Student: The target is an ABM domain-containing protein from Sphingomonadaceae: MMVNMKMALGMAAALAMAAPAAAAEYDGVVAHILAKPGKRDALIDAMRPLVAMKGCIDLVIAKDSQNEDGIWLTEIWASKQLHEEAAKGEVFTKALVNMRPLMVSIDQNYKTVPVFGTRLK

The starting minibinder is: MTEEEKDKAFQEILMYFLFDDEPDKNDVVYLRDDKGETYIFSGPSYQKALEKLKKNEPDALKYFDIEVKKK

Co-folded model of the target and the binder:
Amino acid sequence: MMVNMKMALGMAAALAMAAPAAAAEYDGVVAHILAKPGKRDALIDAMRPLVAMKGCIDLVIAKDSQNEDGIWLTEIWASKQLHEEAAKGEVFTKALVNMRPLMVSIDQNYKTVPVFGTRLK
Amino acid sequence: MTEEEKDKAFQEILMYFLFDDEPDKNDVVYLRDDKGETYIFSGPSYQKALEKLKKNEPDALKYFDIEVKKK
């Protein structure tokens, strides 16, 4: 009994010292891109390196099932600051060079604030 | 001007439209290069993004003509 009380007091004191770190607000994008006719698969291939961007929690590239030239893009970033830094970074810069000649438009571009998800805290 | 300079200008312009915080209208942005290639951006509003771009990065606009129209 006395050993359990001393251990419990020690453990409680140690646990009380930790404060949770404040999490940065997530930054999200839902966008739609139109490729040049016949160039959608090439544009998707040019986008594949984007998965390596620092601060990107998830990047999903999907073919639009209702438009053969369309690509749906979903992004989740650990913070807006990390997203802005990545947009100036080498990975994005190199990918964009290869994407520009293959694309026609970004015809939908929605900012979101992700709340929860299987890859989010 | 080289394709590298055009690619850099395109990225600078794109960042203003990707990070526009104040959408309030449906606008269509036409971006045309010196070879006649046209890029179209459509979304809630790009008019304020264009104003910030013109103020902050006028050199990027040397490589593209930009026109904003209402849907």

Every structure and binding outcome here comes from computation, not measurement.

Does mutating the binder's Y to F at position 39, in strand 2, leave affinity intact?

Tutor: The starting design has no reliable pose, so Y39's contacts are unknown. Yes, predicted affinity is about the same. Removing the hydroxyl settles no pose, and the start remains the incumbent, the design each step builds on.

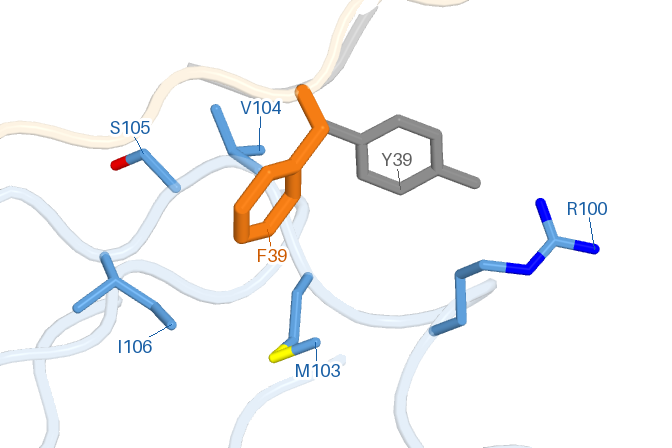
Y to F at position 39, with the old side chain gray, the new one orange, and target R100 and M103 to I106 blue. These views use one predicted model apiece and draw its polar contacts as dashes; the description keeps to bonds found in a majority of the models.

Student: Should I prioritize F to L at position 10, Q to F at 11 and L to V at 18, all in helix 1 with unknown partners?

Tutor: No, predicted binding falls. The variant's placement is also uncertain, so contacts cannot explain why.

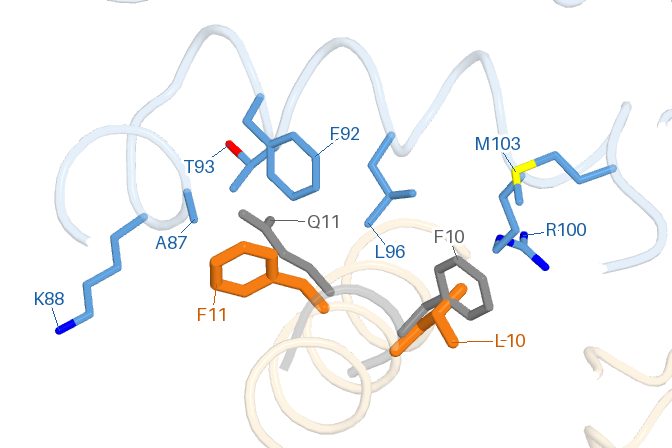
F to L at position 10 and Q to F at 11, near target F92, T93 and L96.

Student: How does binding compare with F to H at position 19 in helix 1 and I to A at 40 in strand 2?

Tutor: Neither has known contacts. The variant is predicted to bind much as the incumbent does, still without a dependable pose, and is set aside.

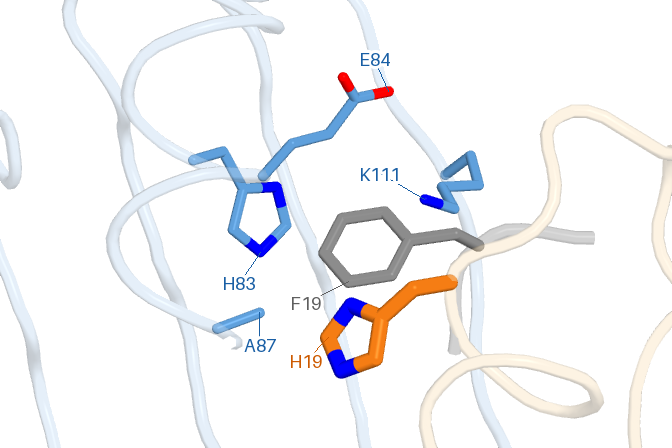
F to H at position 19, near target H83, E84 and A87.

Student: Is it favourable to combine F to M at position 10, Q to M at 11 and, in strand 2, E to D at 37?

Tutor: Their partners are unknown too. No, the prediction is unfavourable, with no trustworthy pose to supply a reason.

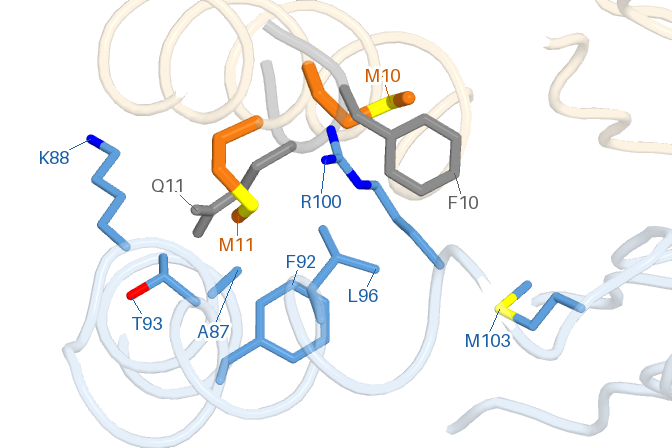
F to M at position 10 and Q to M at 11, near target F92, T93 and L96.

Student: Do K to R at position 6, L to E at 14 and L to I at 18 weaken or strengthen the grip?

Tutor: These helix 1 residues have no assigned contacts. The mutations weaken the modelled grip, and both pose and cause stay unresolved.

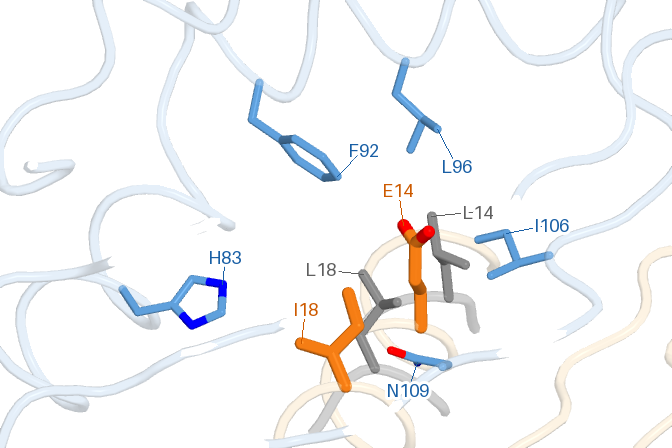
L to E at position 14 and L to I at 18, near target F92, L96 and I106.

Student: Does affinity stay intact with K to M at position 6, L to M at 14 and Y to P at 39, whose partners are likewise unknown?

Tutor: No, predicted affinity drops, again without a clear pose. Proline may disrupt strand 2, but its effect isn't isolated.

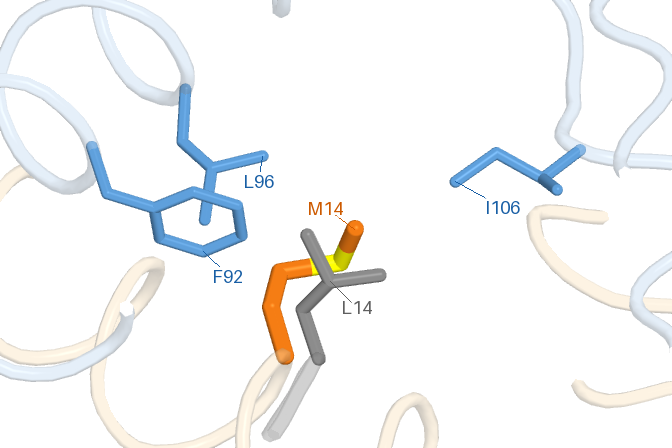
L to M at position 14, near target F92, L96 and I106.

Student: Should I prioritize L to R at position 18 and, in a loop, K to Q at 25, both without known contacts?

Tutor: Yes, predicted binding rises, making this the incumbent. A credible pose appears, with R18 forming a salt bridge to target E75 and Q25 grazing target Y110. The charge pair plausibly anchors the helix, though either mutation could contribute.

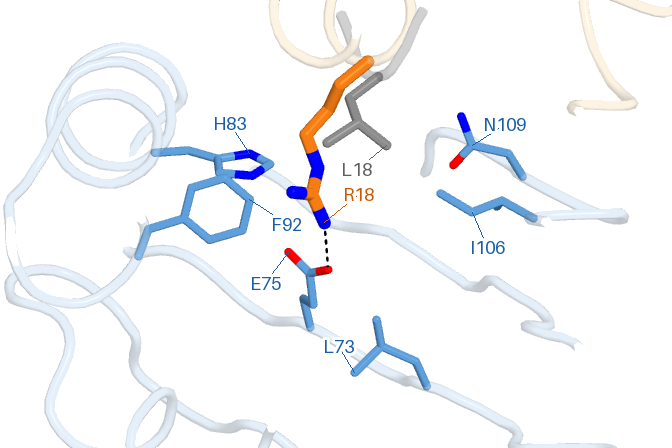
L to R at position 18, near target E75, H83 and I106.

Student: Describe how the binder fares with L to Y at position 14, Q to N at 25 and Y to F at 39.

Tutor: L14 rests against target L96, Q25 brushes Y110, and Y39 hydrogen-bonds to target R100 while contacting it and M103. The variant is predicted to bind more weakly. Its pose becomes uncertain, obscuring which mutation is responsible.

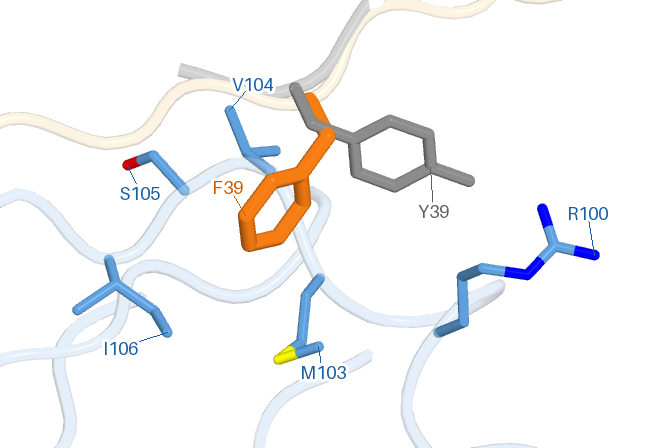
Y to F at position 39, near target R100 and M103.

Student: Is D to E at position 7 with F to W at 41 favourable?

Tutor: D7 touches target V97 and forms a salt bridge with R100, while F41 lies against target I106. No, the pair is predicted to be unfavourable, and no reliable pose remains. Both side chains grow, so crowding is one possibility.

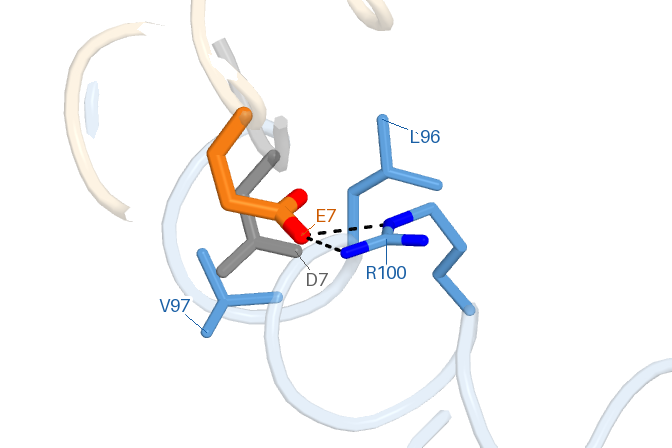
D to E at position 7, near target L96, V97 and R100.

Student: Does I to G at position 40 weaken or strengthen the grip?

Tutor: I40 makes backbone-to-backbone hydrogen bonds with target V104 and I106. The mutation strengthens the predicted grip and joins the incumbent. G40 keeps the same bonds, so contacts don't explain the gain. Perhaps losing the side chain lets the strands pair more comfortably.

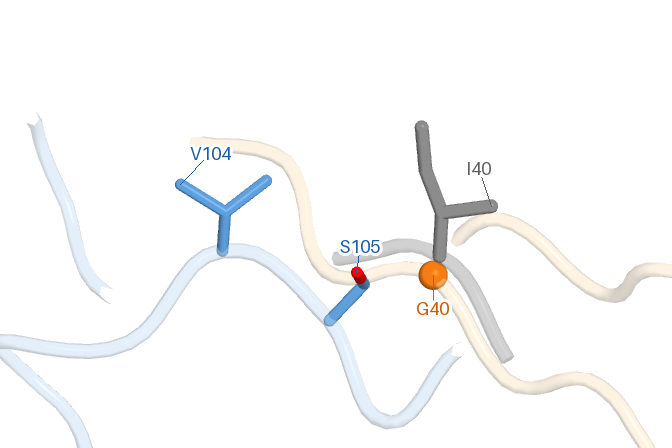
I to G at position 40, near target V104 and S105.

Student: Do E to A at position 3, L to P at 14 and S to T at 42 leave affinity intact?

Tutor: E3 has a salt bridge and a backbone hydrogen bond to target R100. L14 contacts target F92 and L96, and S42 pairs with the backbone of target I106 and touches D107. No, predicted affinity drops sharply, and the binder cannot be placed with confidence. Proline probably distorts helix 1, though the lost charge or branched threonine may also matter.

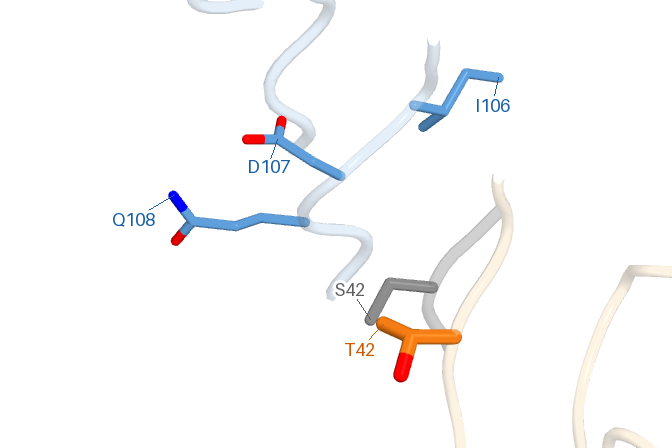
S to T at position 42, overlaid on the incumbent's pose, near target I106, D107 and Q108.

Student: Should I prioritize Y to F at position 39 with F to Y at 64?

Tutor: Y39 leans on and hydrogen-bonds to target R100, while loop residue F64 has no lasting contact. No, predicted binding falls. F39 lies along target M103 to I106, and Y64 bonds to R100. Binder K6 also nears R100, and L14 loses target F92 and L96, so repulsion or lost packing may be the cost.

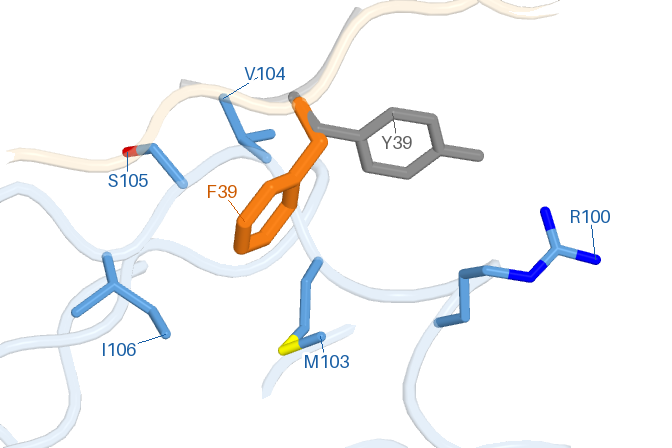
Y to F at position 39, near target R100 and M103 to I106.

Student: How does Q to F at position 11 alone compare with the incumbent?

Tutor: Q11 nestles against target F92, T93 and L96, hydrogen-bonding to T93 and the backbone of A87. The variant is predicted to bind far more weakly. F11 touches all those residues but makes neither bond, and binder M15 loses target K88. This site apparently needs polar bonds as well as packing.

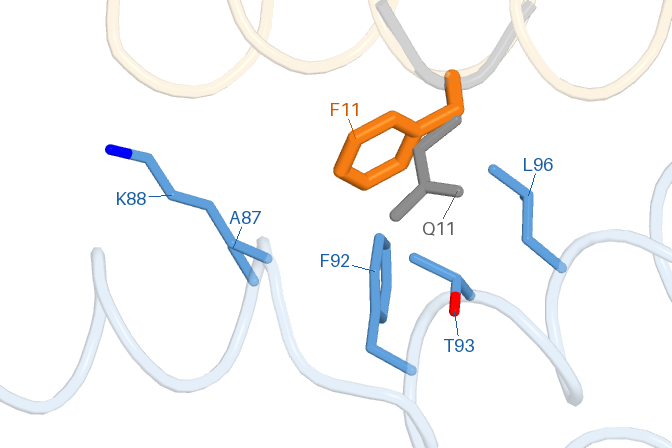
Q to F at position 11, near target A87, F92, T93 and L96.

Student: Is R to L at position 18 with G to I at 40 favourable?

Tutor: R18 pairs with target E75, and G40 with the backbone of target V104 and I106. No, the prediction is unfavourable. I40 keeps the strand bonds, while L18 touches target I106 and bonds through its backbone to K111. Losing the salt bridge may hurt, but this also undoes the helpful glycine mutation.

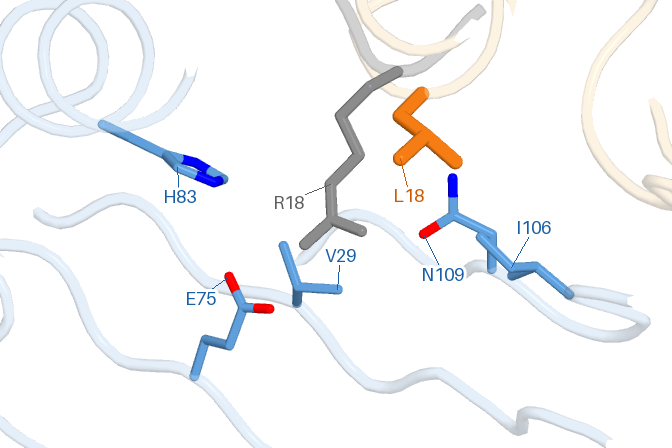
R to L at position 18, near target E75, H83 and I106.

Student: Does Q to I at position 11, replacing the amide bonded to target A87 and T93, weaken or strengthen the grip?

Tutor: It weakens the computed grip. I11 contacts target T93 and L96 without hydrogen bonds, and neighbouring helix contacts shuffle, with binder F10 losing L96. As with phenylalanine, hydrophobic bulk seems a poor substitute for the amide.

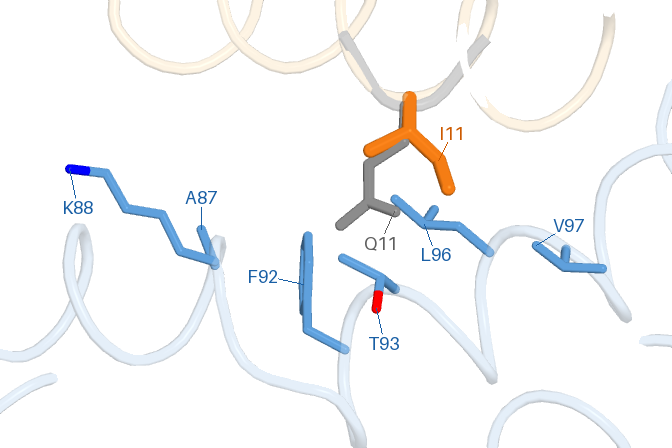
Q to I at position 11, near target A87, T93 and L96.

Student: Is affinity intact after P to Q at position 23, Y to F at 39 and F to Y at 41?

Tutor: Loop residue P23 has no steady partner, Y39 bonds to target R100, and F41 rests on target I106. Predicted affinity actually increases, giving a new incumbent. Q23 stays free, F39 lines target M103 to I106, and Y41 keeps I106 while hydrogen-bonding to target N109. Binder L14 loses its packing. Since F39 also appears in losing variants, Y41's new bond is a plausible but unproven cause.

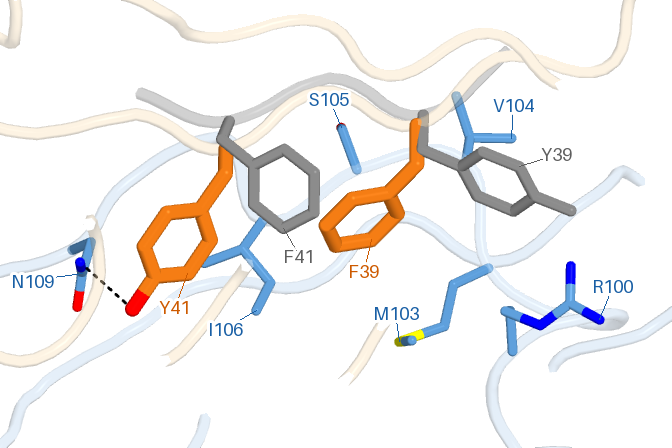
Y to F at position 39 and F to Y at 41, near target M103, I106 and N109.

Student: Should I prioritize Q to I at position 11, M to Q at 15 and D to E at 34?

Tutor: Q11 bonds to target A87 and T93, M15 contacts target A87 and K88, and loop residue D34 has no regular partner. No, predicted binding falls steeply. I11 merely touches target T93 and V97, Q15 bonds to A87's backbone, and E34 stays free. Binder K6 also approaches target R100. Losing Q11's bonds probably contributes, though the shares aren't separable.

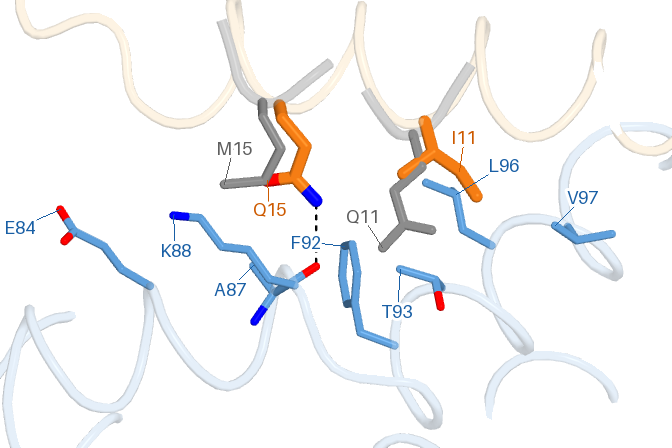
Q to I at position 11 and M to Q at 15, near target A87, K88, T93 and V97.

Student: Describe binding with D to S at position 20, V to A at 29 and N to E at 56.

Tutor: Loop residue D20 skims target K111, while binder V29 in strand 1 and N56 in helix 2 make no consistent contact. The variant is predicted to bind more tightly and becomes the incumbent. Contacts at those positions are unchanged, but binder Q25 gains a hydrogen bond to target N109's backbone, so the benefit may be indirect.

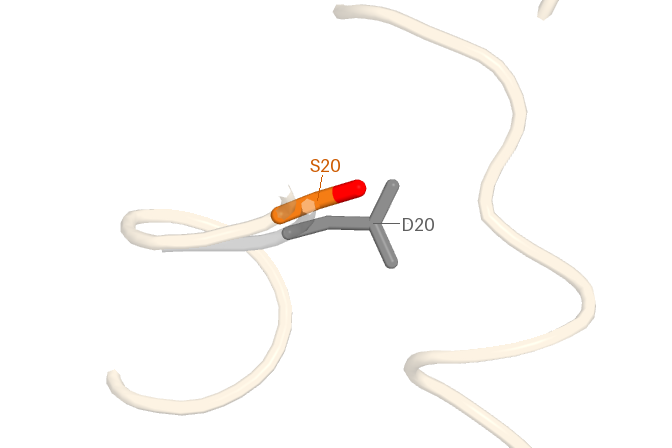
D to S at position 20, with no target residue near enough to draw.

Student: Is E to Q at position 3 with R to A at 18 favourable?

Tutor: E3 forms a salt bridge with target R100. R18 forms one with target E75 and hydrogen-bonds to H83 and, through its backbone, K111. No, the pair is predicted to be unfavourable. Q3 hardly reaches R100, and A18 keeps only the backbone bond, suggesting that one or both charged side chains matter.

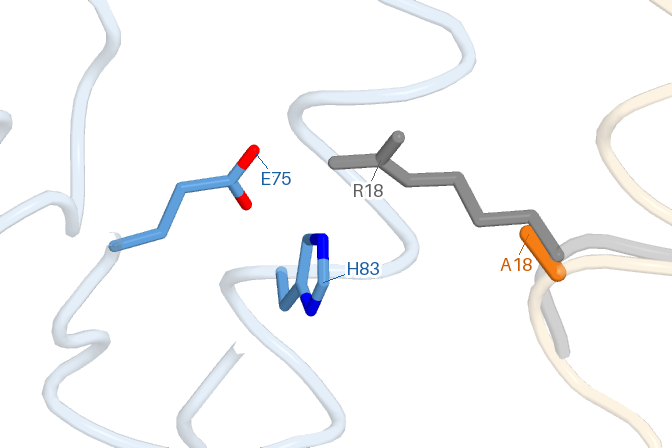
R to A at position 18, near target E75 and H83.

Student: Which design is best overall?

Tutor: The incumbent, carrying R18, S20, Q23, Q25, A29, F39, G40, Y41 and E56, has a confidently modelled interface and is predicted to bind far better than the start: MTEEEKDKAFQEILMYFRFSDEQDQNDVAYLRDDKGETFGYSGPSYQKALEKLKKEEPDALKYFDIEVKKK

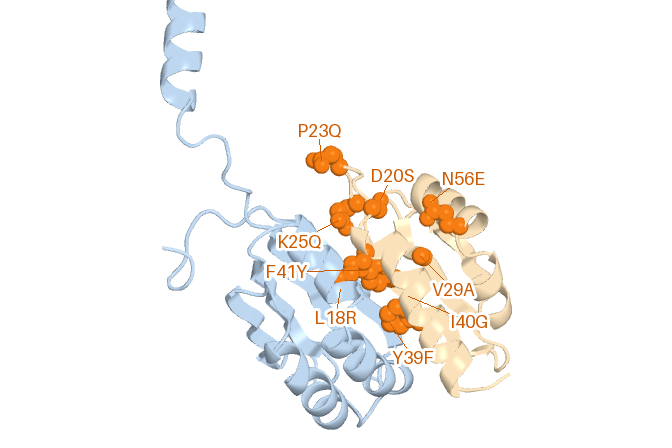
The final complex, with the target pale blue, the binder pale orange and side chains that differ from the start as orange spheres.

Student: What does this target want from a binder?

Tutor: The predictions favour a helix against the target's helices and a strand paired with its strand. On the binder's helix, Q11 has the clearest support, its amide bonding to target A87 and T93. Hydrophobic F10, M15 and F19 pack around it. Charges complement the target, with binder R18 facing E75, acidic E3 and D7 facing R100, and strand residue E37 facing K36.

On the binder's strand, the models favour glycine at 40, backbone bonds from G40 and S42, and aromatic rings at 39 and 41 over target M103 to I106, with Y41's hydroxyl reaching N109.

They argue against hydrophobic replacements at 11 and isoleucine at 40. Less certainly, because those mutations come in groups, they discourage proline in the helix or strand, removing the salt bridges, and bringing positive charge near target R100.